Q: The target is a four helix bundle protein from Bdellovibrionales: MIEKFDAFVLAKEFYDKSKYLKLPPFLKDQLLRASSSIALNLAEGSGKRTLEDQRRFYSIAFGSLRECQAILMLENINDPNLIKMADRLGAMLFKLSRSKTEKTDRKQ

The starting binder is a nanobody: QVQLQESGGGLVQAGGSLRLSCAASGNISSIKVTGWYRQAPGKEREFVASILSAGFIFYADSVKGRFTISRDNAKNTVYLQMNSLKPEDTAVYYCAVNVKRLTIYPEEMDYWGQGTQVTVSS

Modelled complex:
Amino acid sequence: MIEKFDAFVLAKEFYDKSKYLKLPPFLKDQLLRASSSIALNLAEGSGKRTLEDQRRFYSIAFGSLRECQAILMLENINDPNLIKMADRLGAMLFKLSRSKTEKTDRKQ
Amino acid sequence: QVQLQESGGGLVQAGGSLRLSCAASGNISSIKVTGWYRQAPGKEREFVASILSAGFIFYADSVKGRFTISRDNAKNTVYLQMNSLKPEDTAVYYCAVNVKRLTIYPEEMDYWGQGTQVTVSS
């Protein structure tokens, strides 16, 4: 719960910073579509009732993050804060997308 | 195969308010996102606000704090309450939905309404 909220806040911040990055127009469009997709899929996944449904949206968000990282690498973007934000967001999304456990929350 | 119908546009003085409605029919269970977009004369269609199937809401920076999107699931209708209207809000307002993926970009939306004119006079 808190991890999902932290990931969303970070995704939104990453999207907001991406708006001001100087890139060729085609790649800027691709970056904004991919970075917004991270936040949208985190938000949608957090509203699903089952872990399986949540995980599907978190996996889409993770793939969108990898696309963002690829664009940054292609354009040799060296902003260390932006790169660290993407790395941290990737770690959060990896955990969220791989959370298969459980179901069995015993309620104890 | 979703049909959308906007209503609620009109002429209003600056500082005023309008409420737009977008009624959806057809295969509405497939809708993943509903959004409002606007197009001023000579400009491209731009994002205004969206609401996701799960209920999360996004706004364009230019309308944040002034516009509110909401949804009535019983009526299959999404609303845009527009307060503190400015002349630069003058545009044709469209609702749109996507059934394939989540997006805010107009080029990726699957189905569009016909639009409703909003004119804000100074």
């Amino acid at each position: 719960m808190i991890e999902k909220f932290d990931a969303f806040v970070l995704a939104k911040e990453f999207y907001d910073k991406s708006k001001y990055l100087k890139l060729p127009p085609f790649l800027k469009d691709q970056l904004l579509r991919a970075s917004s997709s991270i936040a949208l899929n985190l938000a949608e996944g957090s509203g699903k009732r089952t872990l399986e449904d949540q995980r599907r949206f978190y996996s889409i968000a993770f793939g969108s993050l990898r696309e963002c990282q690829a664009i940054l690498m292609l354009e040799n973007i060296n902003d260390p804060n932006l790169i660290k934000m993407a790395d941290r967001l990737g770690a959060m999304l990896f955990k969220l997308s791989r959370s298969k456990t459980e179901k069995t929350d015993r309620k104890q | 195969q979703v049909q959308l119908q906007e209503s609620g546009g009109g002429l209003v003085q600056a500082g005023g308010s309008l409420r737009l409605s977008c009624a959806a029919s057809g295969n509405i269970s497939s809708i993943k996102v509903t959004g409002w977009y606007r197009q001023a004369p000579g400009k491209e269609r731009e994002f205004v606000a969206s609401i996701l199937s799960a209920g999360f809401i996004f706004y364009a920076d230019s309308v944040k704090g002034r516009f509110t999107i909401s949804r009535d699931n019983a009526k299959n209708t999404v609303y845009l309450q527009m307060n503190s209207l400015k002349p630069e809000d003058t545009a044709v307002y469209y609702c749109a939905v996507n059934v394939k993926r989540l997006t805010i970009y107009p080029e990726e939306m699957d189905y569009w309404g016909q639009g409703t004119q909003v004119t804000v006079s100074s």

How does it sit?

A: Numbering each chain sequentially, CDR2 residues L52, A54, F56 and F58 cover target F8, L40, A43, E44 and G47. In CDR3, L102 and I104 also meet target L40, Y105 lies against target L32 and R33, and E107 and E108 form salt bridges with that arginine. All structures and binding changes here come from a model's assessment of each variant, not from measurement.

Q: Binder V33 and R101 make no steady target contact. How would you characterise the impact of V33I with R101F on the bound state?

A: It is predicted to be stabilised, so this variant becomes the parent, the base for further mutations. Neither new residue holds onto the target, though binder F56 gains contact with target F8. The effect may be indirect.

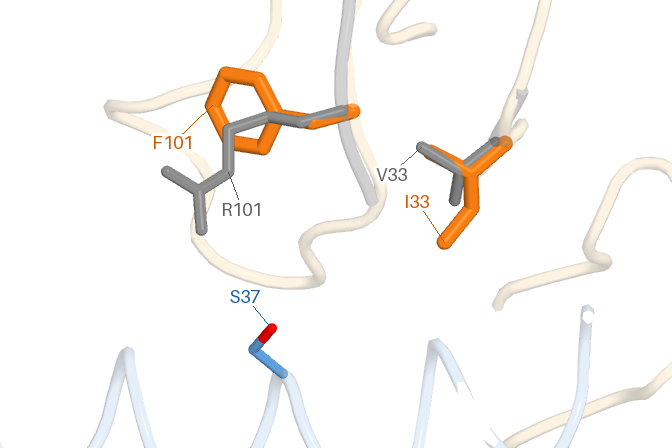
V33I and R101F near target S37, with old side chains gray, new ones orange and target residues blue. Here and below, any dashes link polar atoms that lie close in one sampled model; the discussion ignores those that don't recur across predictions.

Q: Binder T103 grazes target L40. With T103G, would binding get stronger?

A: No, it is predicted to weaken, so the parent stays. Glycine still grazes L40 and binder L102 reaches target F57, but binder E108 loses its salt bridge to target R33. Glycine may loosen the loop.

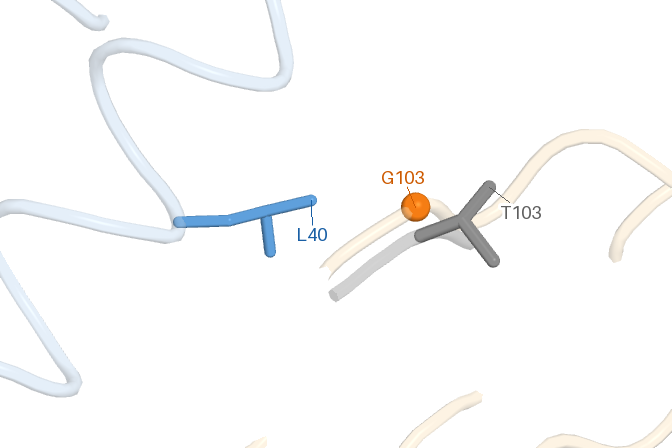
T103G beside target L40.

Q: Binder S53 brushes target E44 and K48, while binder L102 rests on target L40, N41 and E44. Does S53D with L102P weaken the interaction?

A: Yes, in the prediction, and both are dropped. Aspartate pairs with target K48 but sits near the like-charged E44. Proline keeps only target L40, and binder F58 trades target F8 and L40 for K12. Repulsion or lost packing could be responsible.

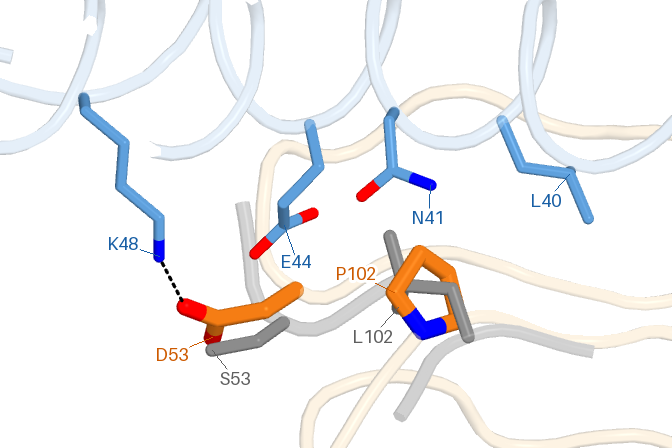
L102P and S53D with target L40, N41, E44 and K48.

Q: Binder K32 has no lasting target contact. True or false: K32L changes binding very little.

A: False; predicted binding improves, making this the parent. The leucine only skims target E44, while binder L102 gains target F57. It may help the neighbouring loops settle.

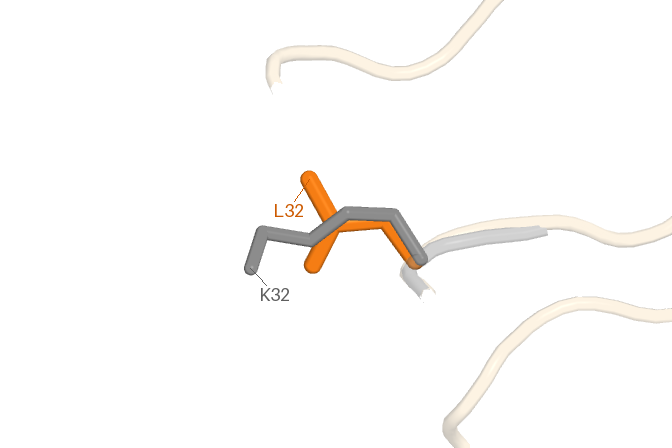
K32L, with no target residue close enough to draw.

Q: Binder S53 brushes target E44 and K48. Binder A54 meets target G47 and E44, hydrogen bonding to the latter through its backbone, and binder Y105 covers target L32 and R33. How does binding shift with S53N, A54T and Y105L?

A: Predicted binding shifts sharply downward, and the parent stays. The model cannot place this variant reliably, so contacts cannot identify a cause.

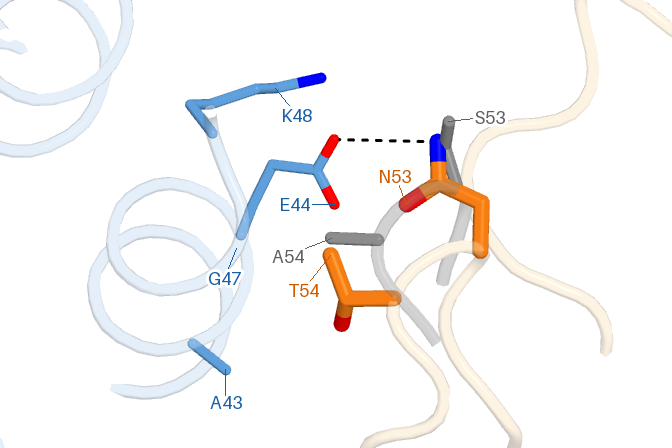
A54T and S53N with target A43, E44, G47 and K48.

Q: Would Y105L alone, replacing that ring against target L32 and R33, count as affinity-maturing?

A: No, it severely erodes predicted affinity and is discarded. Leucine retains only target R33, suggesting that it is too small to span this patch. This mutation could be enough to explain the previous drop.

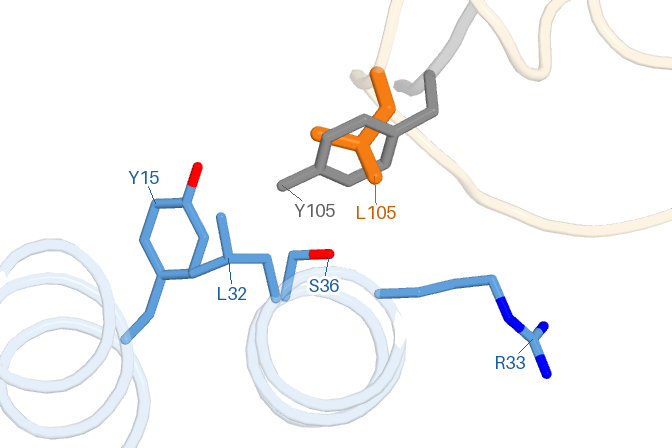
Y105L with target Y15, L32, R33 and S36.

Q: Binder V99 lacks a steady target contact. What does V99L do to the bound state?

A: The modelled bound state is essentially unaltered, and the parent is retained. Leucine makes no steady contact either, which probably explains it.

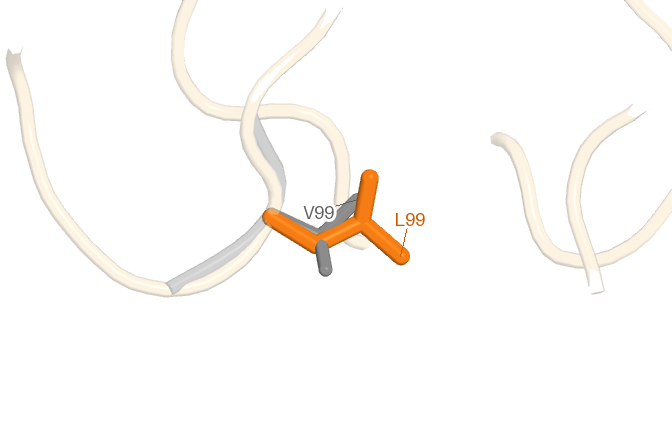
V99L, with no target residue within drawing range.

Q: Binder F58 lies on target F8 and L40, and binder T103 grazes that same leucine. Would F58W with T103G strengthen binding?

A: No, it is expected to weaken, so the pair is set aside. Tryptophan spreads across target K12, Y15, S36, A39 and L40, and binder D61 pairs with target K19. However, binder E108 again loses its bridge to target R33. Since T103G was unfavourable alone, it may mask any benefit from the larger ring.

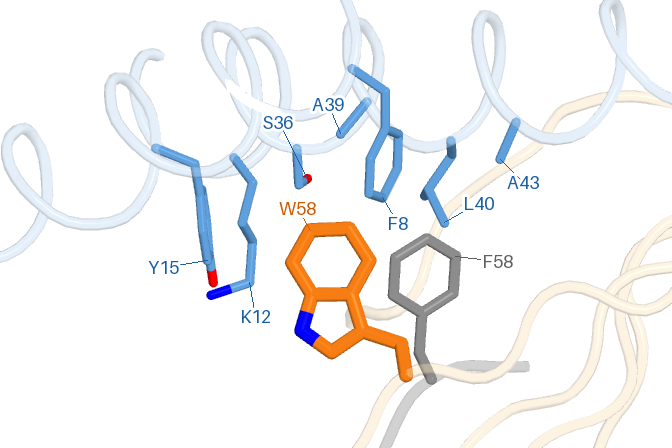
F58W with target F8, K12, Y15, S36, A39 and L40.

Q: With binder T103 skimming target L40 and binder Y105 against target L32 and R33, does T103S plus Y105R weaken the interaction?

A: Yes, the computed interaction weakens greatly, and neither is kept. Serine still skims target L40. Arginine forms a salt bridge with target D29 and touches R33, but leaves L32. A charge pair seemingly cannot replace aromatic packing, although serine may share the cost.

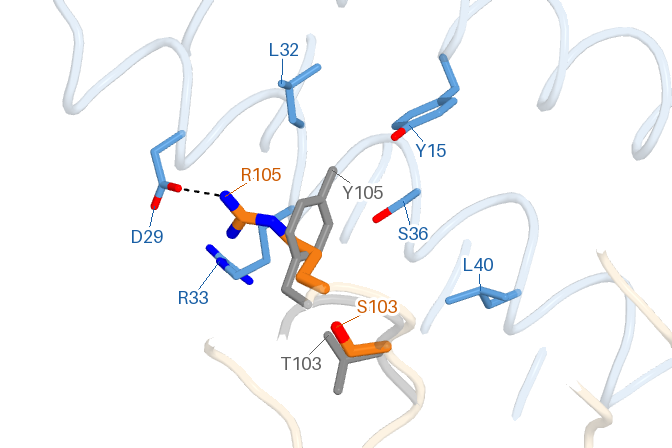
Y105R and T103S with target D29, L32, R33 and L40.

Q: Binder F58 meets target F8 and L40, binder V99 has no steady partner, and binder Y105 meets target L32 and R33. True or false: combining F58W, V99L and Y105W changes binding very little.

A: False; modelled binding improves, and all three enter the parent. Binder W58 covers target K12, Y15, S36, A39 and L40. Binder W105 keeps target L32 and R33, adds Y15 and hydrogen bonds to S36. Binder D61 pairs with target K19, while binder L52 loses target A43. The broad rings plausibly cover more helical surface, though neither can be credited individually.

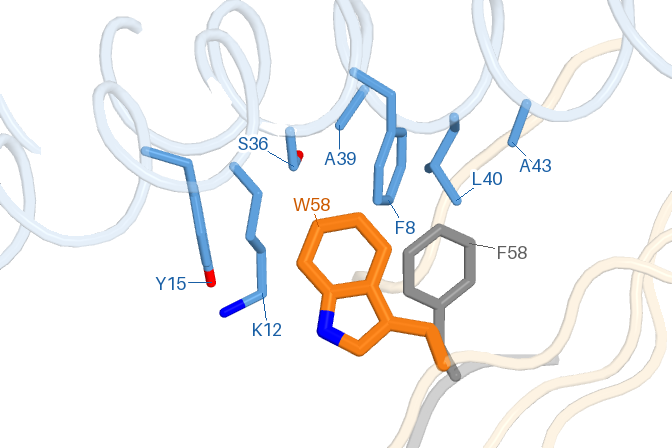
F58W among target F8, K12, Y15, S36, A39 and L40.

Q: Binder E108 leans on target R33 and forms a salt bridge with it. How does binding shift, if at all, with E108A?

A: It shifts downward in the prediction, so glutamate stays. Alanine hardly reaches R33, and the bridge from binder D61 to target K19 also disappears. The target arginine appears to favour an acidic partner.

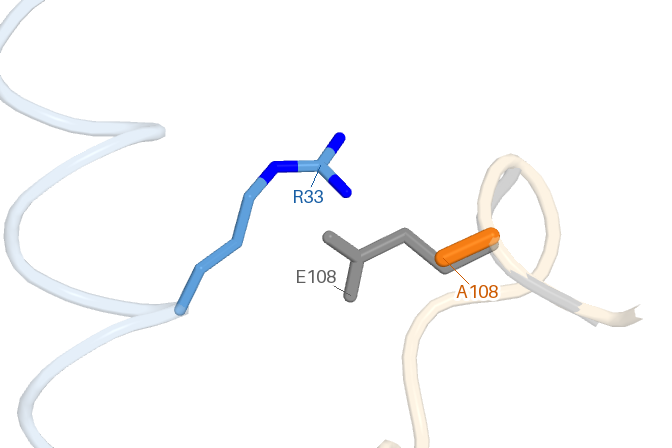
E108A beside target R33.

Q: Binder F56 touches target F8 and A43, and binder W58 spans target K12, Y15, S36, A39 and L40. Would F56I with W58N mature affinity?

A: No, predicted affinity erodes badly, and the parent stands. Isoleucine keeps only target A43, asparagine merely brushes target L40, and binder D61 loses its salt bridge. The smaller side chains probably leave this surface uncovered.

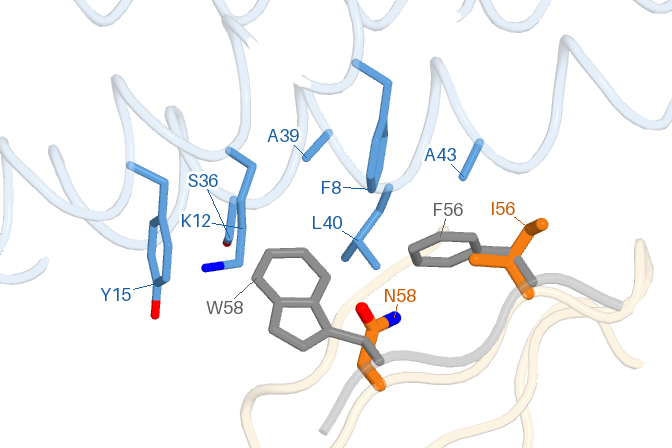
W58N and F56I with target F8, K12, Y15, L40 and A43.

Q: Binder I104 rests on target L40, and binder E108 pairs with target R33. How do I104L and E108R together affect the bound state?

A: It is predicted to be destabilised, so neither carries forward. Leucine maintains the L40 contact, but the new arginine puts positive charge beside target R33. Binder W105 also switches its hydrogen bond from target S36 to D29. Losing the charge pairing is a likely cause, consistent with E108A.

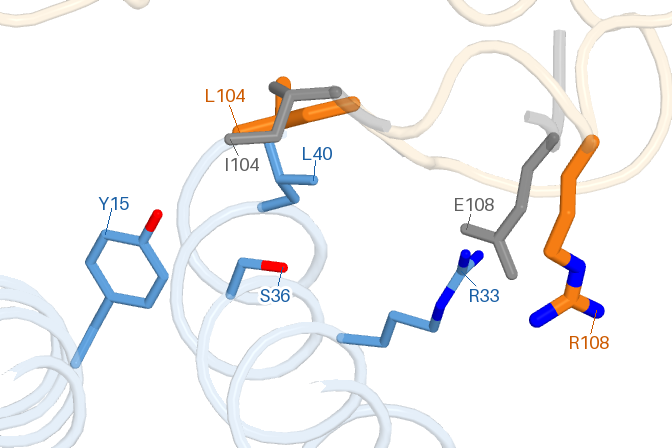
I104L and E108R with target Y15, R33, S36 and L40.

Q: Binder W105 engages target Y15, L32, R33 and S36. If the binder carried W105L, would binding get stronger?

A: No, it is predicted to become much weaker, and tryptophan stays. Only the target R33 contact survives, as with Y105L, again suggesting that this patch needs a large, flat ring.

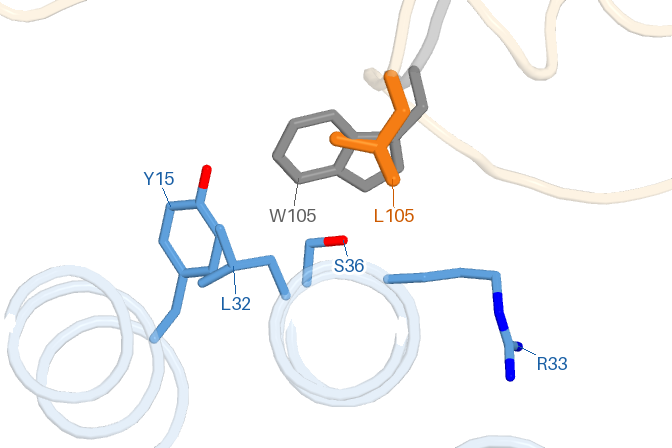
W105L with target Y15, L32, R33 and S36.

Q: Binder I33 now grazes target L40, while binder L52 sits against target L40 and E44. Does I33V with L52F weaken the interaction?

A: Yes, the modelled interaction weakens drastically, leaving the parent unchanged. Valine has no steady contact, and phenylalanine retains target L40 but loses E44. The ring may fit poorly here, although its effect is not separated from the reversion.

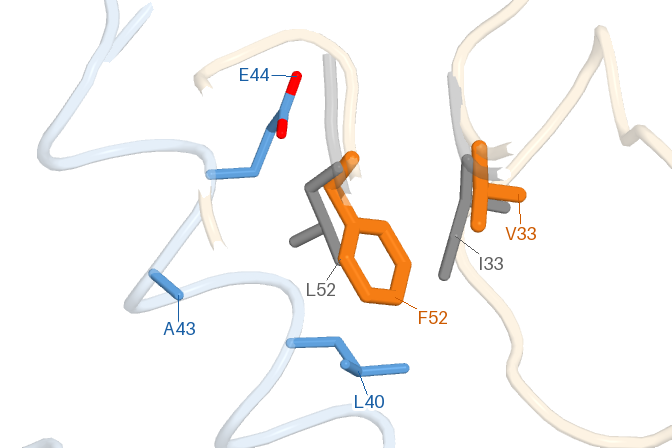
L52F and I33V with target L40, A43 and E44.

Q: Binder L52 contacts target L40 and E44. More lightly, binder S53 touches target E44 and K48, and binder T103 touches target L40. True or false: L52I, S53F and T103H together change binding very little.

A: False; predicted binding deteriorates steeply, and the variant is dropped. No dependable bound arrangement emerges, so crowding by the new rings is only a guess.

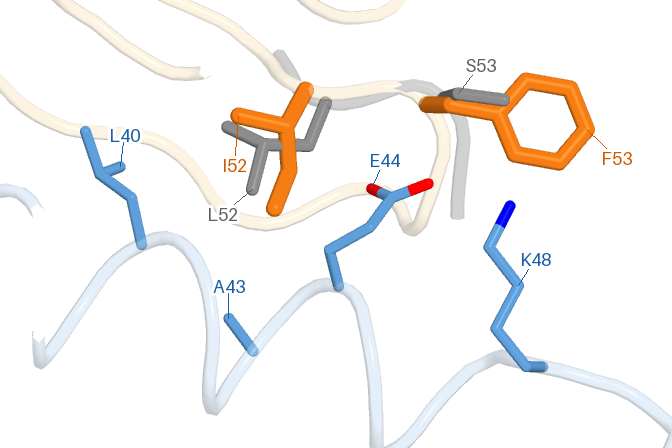
L52I and S53F with target L40, A43, E44 and K48.

Q: Binder L52 meets target L40 and E44, binder A54 meets target E44 and G47, and binder F56 meets target F8 and A43. Would combining L52R, A54L and F56L be affinity-maturing?

A: No, expected affinity falls heavily, and the parent remains. The placement is too uncertain to read contacts from. Charge beside target L40, or bulk against target G47, could plausibly interfere.

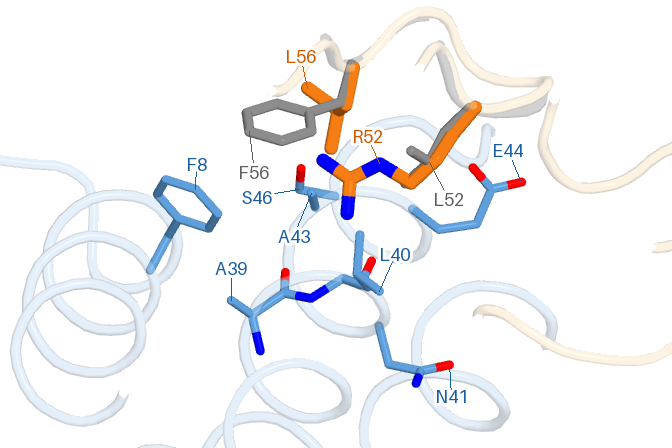
L52R and F56L laid onto the parent's pose, with target F8, L40, A43 and E44.

Q: Which design comes out best overall?

A: The one carrying K32L, V33I, F58W, V99L, R101F and Y105W, which is predicted to bind far better than the start, with a confidently modelled interface.

Its sequence is: QVQLQESGGGLVQAGGSLRLSCAASGNISSILITGWYRQAPGKEREFVASILSAGFIWYADSVKGRFTISRDNAKNTVYLQMNSLKPEDTAVYYCAVNLKFLTIWPEEMDYWGQGTQVTVSS

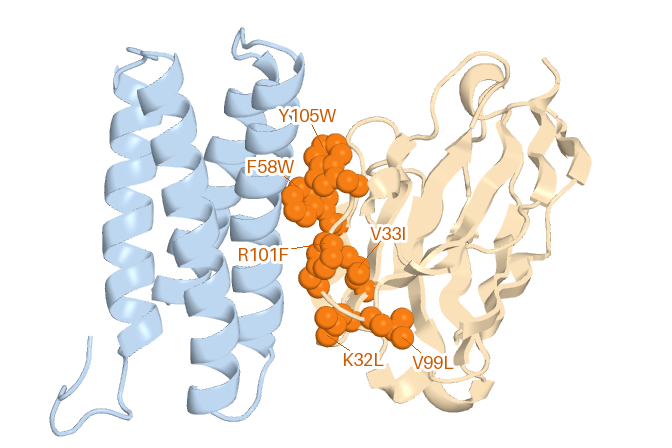
The final complex, with the target pale blue, the binder pale orange and side chains that differ from the start as orange spheres.

Q: What does this target want from a binder?

A: The predictions favour broad aromatic side chains against its helices: binder W105 over target Y15, L32 and R33, binder W58 across target K12, Y15, S36, A39 and L40, and binder F56 on target F8 and A43. The favoured design also surrounds target L40 with aliphatic binder residues L52, L102 and I104, keeps the small binder A54 against target E44 and G47, and offers target R33 an acid at binder position 108.

They disfavour leucine at binder position 105, glycine at 103 and removal of the charge at 108. Less certainly, because those mutations come in combinations, they argue against arginine at 105, proline at 102, shrinking 56 and 58, or adding bulk or charge at 52 to 54.